User: A tyrosine offers both its ring and its hydroxyl at a leucine-rich, mostly helical site on my target, an HPt domain-containing protein from Parapedobacter.

The target sequence is: MSNINFEQANMDYLVDLSGGNTQLIKEILQLFVKQTPPDMELLATYIQQEDWENVYRQAHHIKPTLAYVGANGMREELQVIESIAKNRQGLDSITEKFNALLPRLETLYGELNAYLRTID

The starting minibinder, 72 residues long, is: MIIVTLDYKGKTAIIKFLKNHGKWYAYVILYDKQGDLDQFALADADEAFDENDNLIAEGEELDDFFERAFNQ

How do they meet?

Model: All structures and outcomes here are computed predictions, not laboratory measurements. That tyrosine, target Y68, packs against binder F40 and L42 and hydrogen bonds to the backbone of L42. The binder's strands cover a hydrophobic patch that includes target L17, L24, I28 and L31, bordered by the polar D16, E27, Q35 and H61.

User: What does Q to R at binder position 39 do?

Model: Q39, on the fourth strand, rests against target H61 and hydrogen bonds to it. Arginine is predicted to impair binding, so the start remains the running best. The variant has no reliable pose, but a longer, charged side chain may fit poorly beside the histidine.

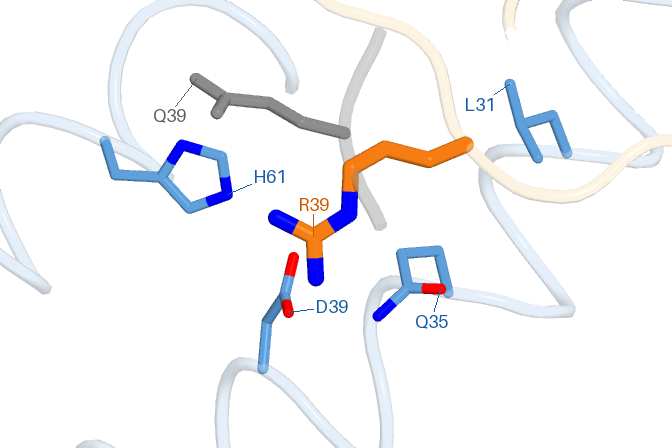
Q to R at binder position 39, with the old side chain gray, the new one orange, and target L31, Q35, D39 and H61 blue. Dashes in these pictures mark polar contacts in a single prediction; the text follows the consensus of the predictions, so the two can differ.

User: And I to V at position 29?

Model: Binder I29, on the third strand, lies against target L31. Predicted binding is about the same, and isoleucine stays. Valine's placement is uncertain, though a slightly smaller branched hydrocarbon seems tolerable.

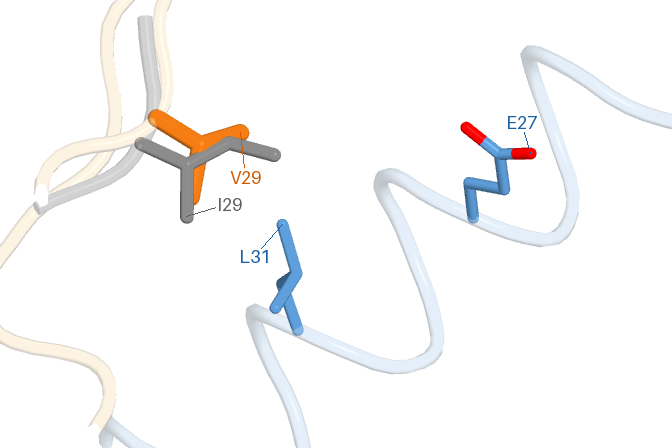
I to V at position 29, beside target E27 and L31.

User: What about I to H there?

Model: Giving up the same contact between isoleucine and target L31, this variant is predicted to bind worse and is dropped. Its contacts are unclear, but a polar ring is plausibly a poorer partner for leucine.

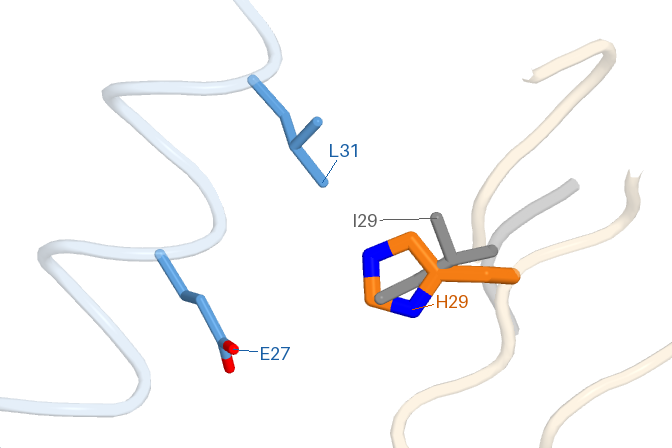
I to H at position 29, with target E27 and L31.

User: And I to R at that position?

Model: Again the change replaces the isoleucine on target L31. It is predicted to impair binding, so I29 remains. No dependable pose shows whether arginine reaches target E27. Together, these variants suggest that the position prefers a nonpolar side chain.

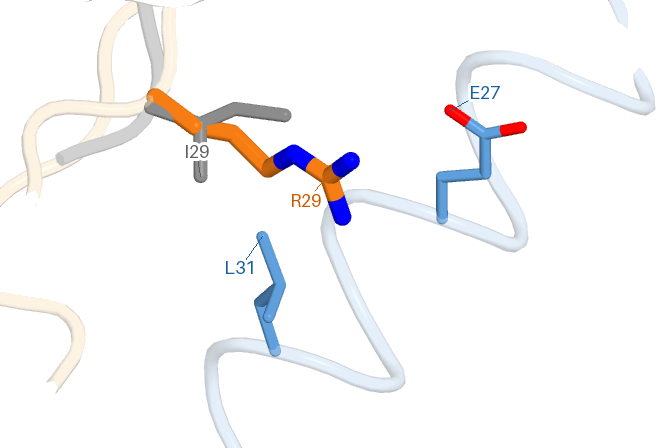
I to R at position 29, near target E27 and L31.

User: What happens with N to V at position 20?

Model: Binder N20, on the second strand, hydrogen bonds to the backbone of target D16 and L17. The valine variant is predicted to bind worse, leaving the start in place. Its geometry is unresolved, but valine's side chain cannot form hydrogen bonds, which may account for the loss.

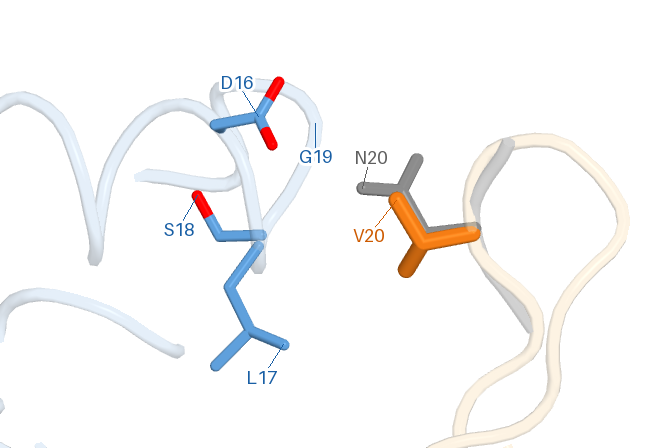
N to V at position 20, overlaid on the earlier design's pose, with target D16, L17, S18 and G19.

User: How does L to W at position 18 fare?

Model: Binder L18, also on the second strand, touches target L24. Tryptophan is predicted to improve binding greatly, and this design becomes the running best. W18 packs against both L17 and L24 of the target and hydrogen bonds to the L17 backbone. The indole probably helps by combining a broad hydrophobic face with an NH donor. Elsewhere, binder Y27 gains a hydrogen bond to target E27, while binder L42 loses touch with target Y13.

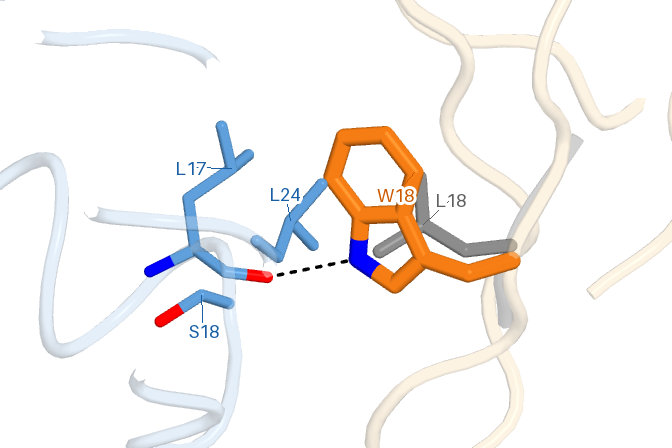
L to W at position 18, beside target L17, S18 and L24.

User: Suppose a step combines N to Y at position 20 with L to E at position 37?

Model: Binder N20 bonds to the backbone of target D16 and L17, while L37, in a binder loop, lies against target L31 and Q35. The pair is predicted to bind far worse and is not kept. No trustworthy pose emerges. Tyrosine may crowd the target backbone, or glutamate may put charge against a hydrophobic surface.

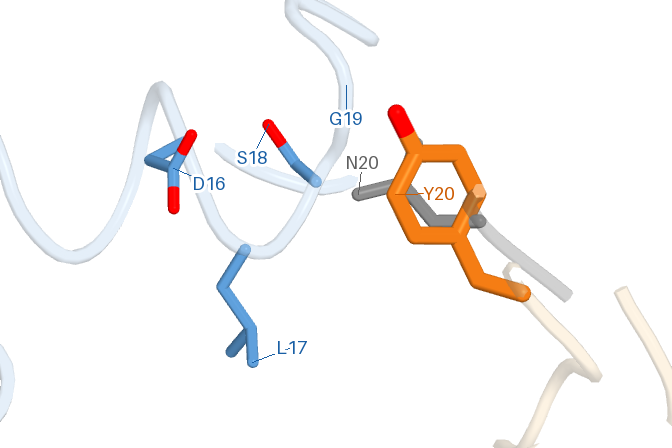
N to Y at position 20, superimposed on the earlier design's pose, near target D16, L17, S18 and G19.

User: What about L to H at position 37 with N to D at position 71?

Model: Both sit in binder loops, L37 against target L31 and Q35, and N71 just grazing target H60. These changes are predicted to impair binding severely, so the running best stands. The new contacts are uncertain. Losing leucine's packing seems the likelier cause, although neither change is isolated.

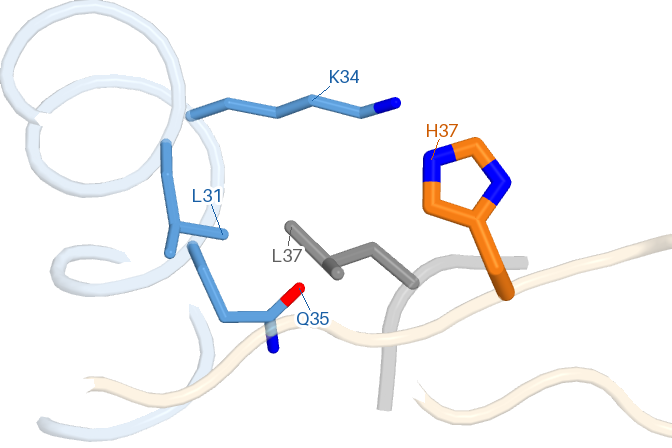
L to H at position 37, with target L31, K34 and Q35.

User: And W to Y at position 18 with D to Q at position 38?

Model: Binder W18 covers target L17 and L24 and bonds to the L17 backbone, while D38, on the fourth strand, only brushes target Q35 and H61. This variant is predicted to bind worse and is set aside. Y18 keeps the hydrogen bond and the L24 contact but no longer packs against L17, and Q38 makes a backbone hydrogen bond with Q35. The smaller ring may cover too little, though the second change could also contribute.

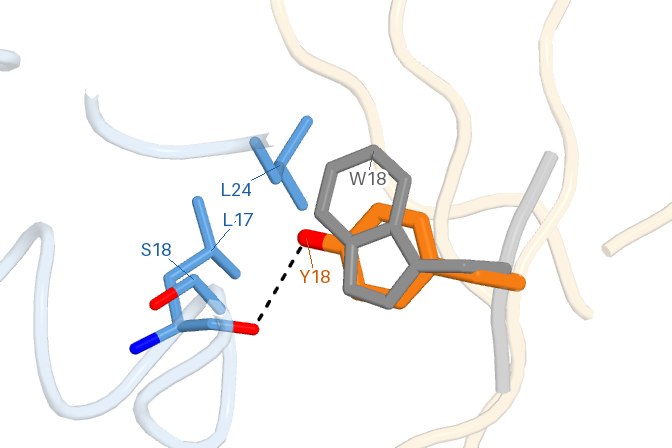
W to Y at position 18, near target L17, S18 and L24.

User: What comes of N to H at position 20 with L to E at position 37?

Model: The step replaces the asparagine bonded to the backbone of target D16 and L17, and the leucine against target L31 and Q35. The result is predicted to bind much worse, so both originals stay. It cannot be placed reliably. Every pair that removes L37 fares badly, which casts suspicion on that loss without clearing histidine.

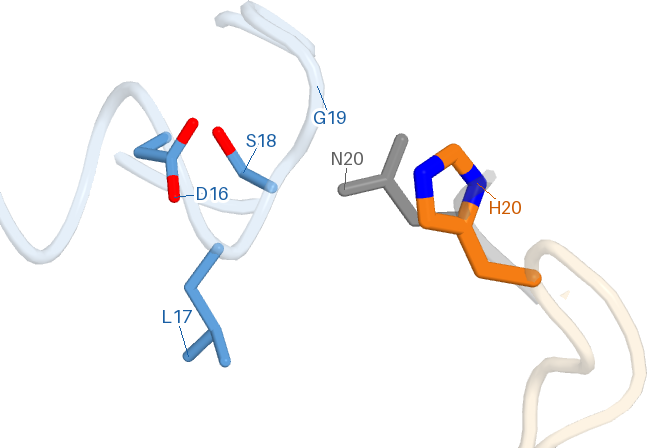
N to H at position 20, overlaid on the earlier design's pose, beside target D16, L17, S18 and G19.

User: How about Q to Y at position 39?

Model: Binder Q39 still packs against and hydrogen bonds to target H61. Tyrosine is predicted to impair binding sharply and is not carried forward. It touches H61 without the hydrogen bond. As with arginine, the extra bulk may be hard to accommodate.

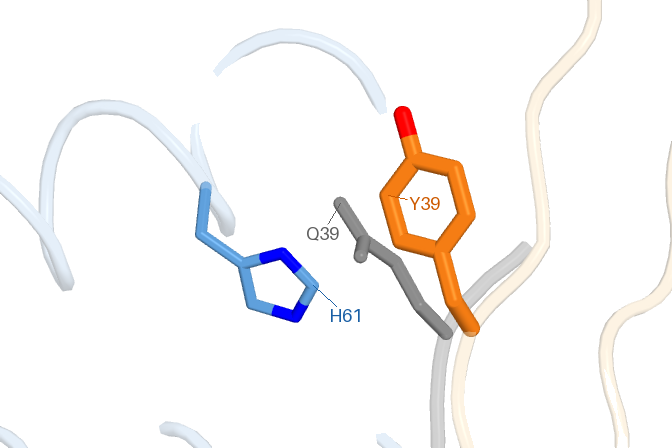
Q to Y at position 39, beside target H61.

User: And W to V at position 18?

Model: Binder W18 spans target L17 and L24 and bonds to the L17 backbone. With valine, the design is predicted to bind far worse, so tryptophan stays. The pose is uncertain, but valine has neither the reach nor the side-chain donor, consistent with a preference for a large aromatic here.

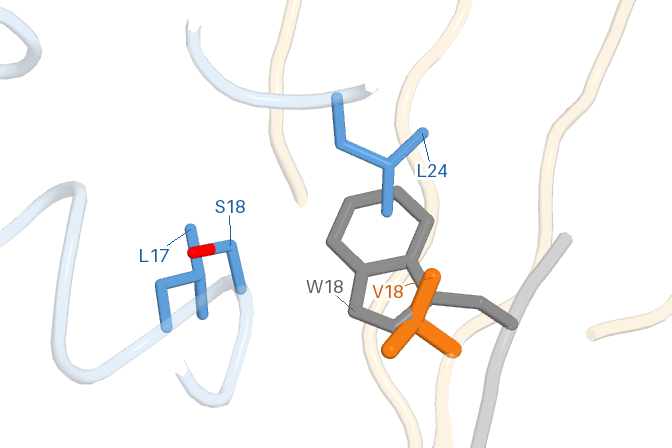
W to V at position 18, with target L17, S18 and L24.

User: What does Y to L at position 27 do?

Model: Binder Y27, on the third strand, contacts target L24, I28 and L31 and hydrogen bonds to target E27. The leucine variant is predicted to bind far better and becomes the running best. Binder L27 packs against target E27, I28 and L31. New packing also appears between binder M1 and target L24, and between binder K16 and target E27. A compact aliphatic side chain may let the sheet settle more snugly, outweighing the lost hydrogen bond.

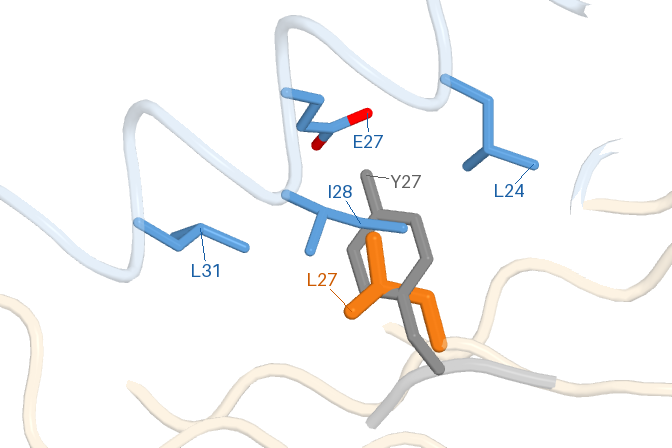
Y to L at binder position 27, among target L24, E27, I28 and L31.

User: What about A to L at position 48 with G to K at position 59?

Model: Neither of these binder loop residues has a persistent contact with the target. Predicted binding is essentially unchanged, and the running best stays as it is. The replacements make no lasting contact either, which probably explains the indifference.

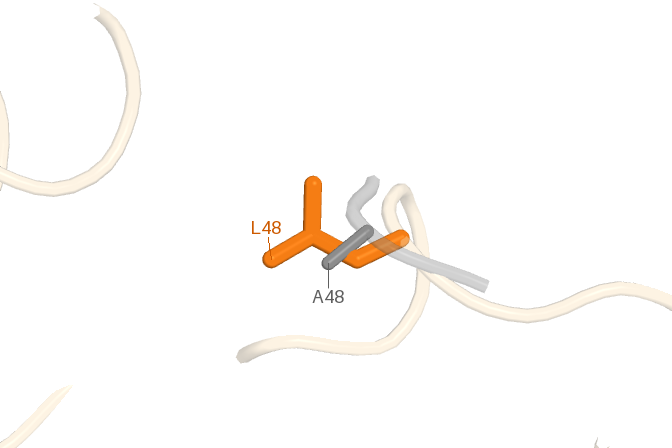
A to L at position 48, with no target residue near enough to show.

User: And Q to L at position 39?

Model: In the running best, binder Q39 rests against target H61, now without the hydrogen bond. Leucine is predicted to impair binding and is dropped. It also packs against H61, so the contacts do not explain the difference.

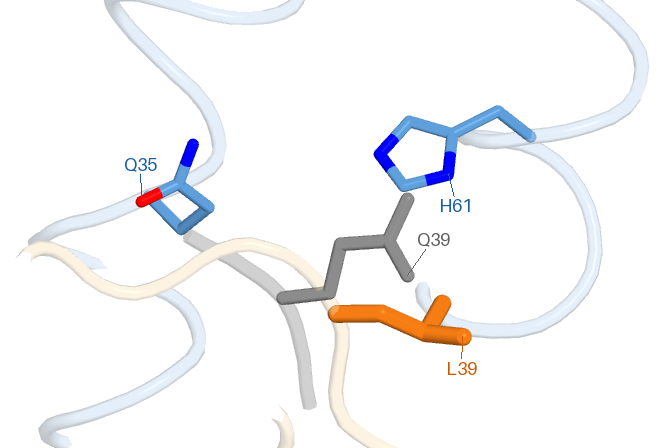
Q to L at position 39, near target Q35 and H61.

User: How does H to K at position 21 turn out?

Model: H21, in a binder loop, now scarcely reaches target D16. The variant is predicted to bind about equally well, so histidine remains. K21 does form a salt bridge with D16, but the cost of shedding water and ordering a flexible lysine may cancel the gain.

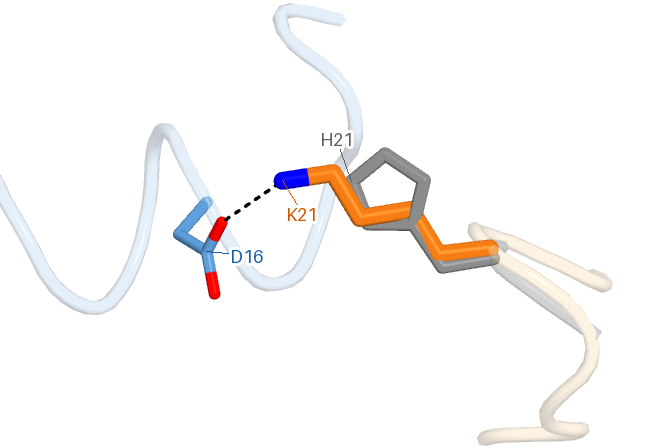
H to K at position 21, beside target D16.

User: What about M to Q at position 1 with L to M at position 42?

Model: Binder M1, at the chain's tip, touches target L24. L42, on the fourth strand, packs against target L17, I28 and Y68 and makes a backbone hydrogen bond to Y68. Together the changes are predicted to impair binding, and neither is kept. Q1 hardly reaches L24, while M42 retains leucine's contacts and adds target L14. Lost packing at position 1 or methionine's flexibility at 42 could be responsible.

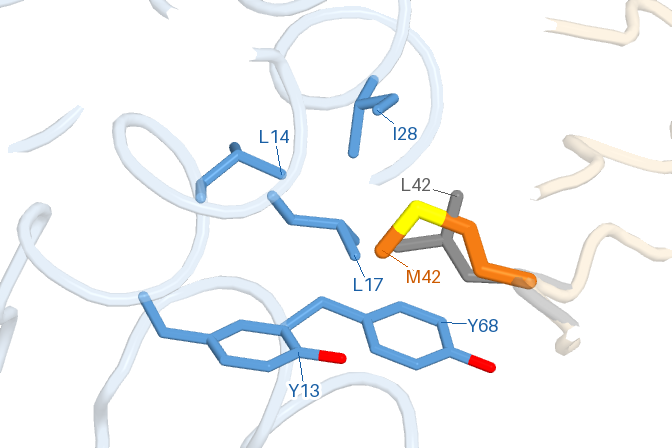
L to M at position 42, among target Y13, L14, L17, I28 and Y68.

User: And Q to S at position 39 with F to I at position 66?

Model: Binder Q39 lies against target H61, while F66, in the binder's helix, has no consistent target contact. This step is predicted to improve binding, and both changes join the running best. S39 only skims H61, and I66 makes no stable target contact, so the contacts offer no clear explanation. A small polar residue may ease crowding, or isoleucine may alter the binder's own packing, but neither can take the credit alone.

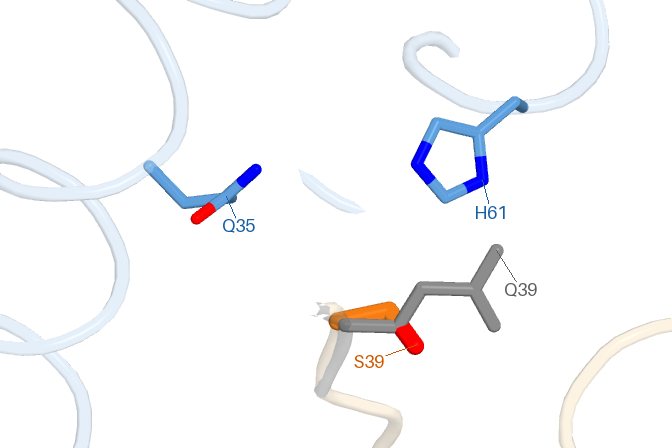
Q to S at position 39, with target Q35 and H61.

User: Which design ranks highest overall?

Model: It carries L to W at position 18, Y to L at 27, Q to S at 39 and F to I at 66. It is predicted to bind far better than the start, with a confidently modelled interface.

Its sequence is: MIIVTLDYKGKTAIIKFWKNHGKWYALVILYDKQGDLDSFALADADEAFDENDNLIAEGEELDDFIERAFNQ

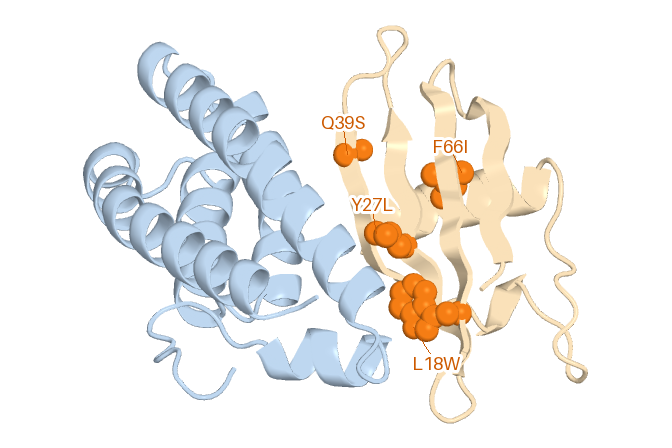
The whole final complex, with the target pale blue, the binder pale orange, and side chains that differ from the start as orange spheres.

User: What does this target want from a binder?

Model: The predictions favor a sheet whose hydrophobic side chains are sized to the target's helices. The clearest preferences are tryptophan at binder position 18, covering target L17 and L24 while bonding to the backbone, and leucine over tyrosine at 27. Target L31 appears to suit aliphatic partners, with isoleucine or valine at binder position 29 and, judging only from paired changes, leucine at 37.

Binder F40 and L42 complete the modelled core around target Y68, binder Y25 and M1 cover target L17 and L24 respectively, and binder K16 forms a salt bridge with target E27, though no step isolates these. At the edges, the predictions favor asparagine at binder position 20 for its bond to the target backbone and, tentatively, a small polar residue at 39.

They argue against shrinking binder position 18, putting polar or charged residues at 29 and probably 37, and placing arginine, tyrosine or leucine at 39. An added contact does not guarantee better predicted binding, as the salt bridge from position 21 shows.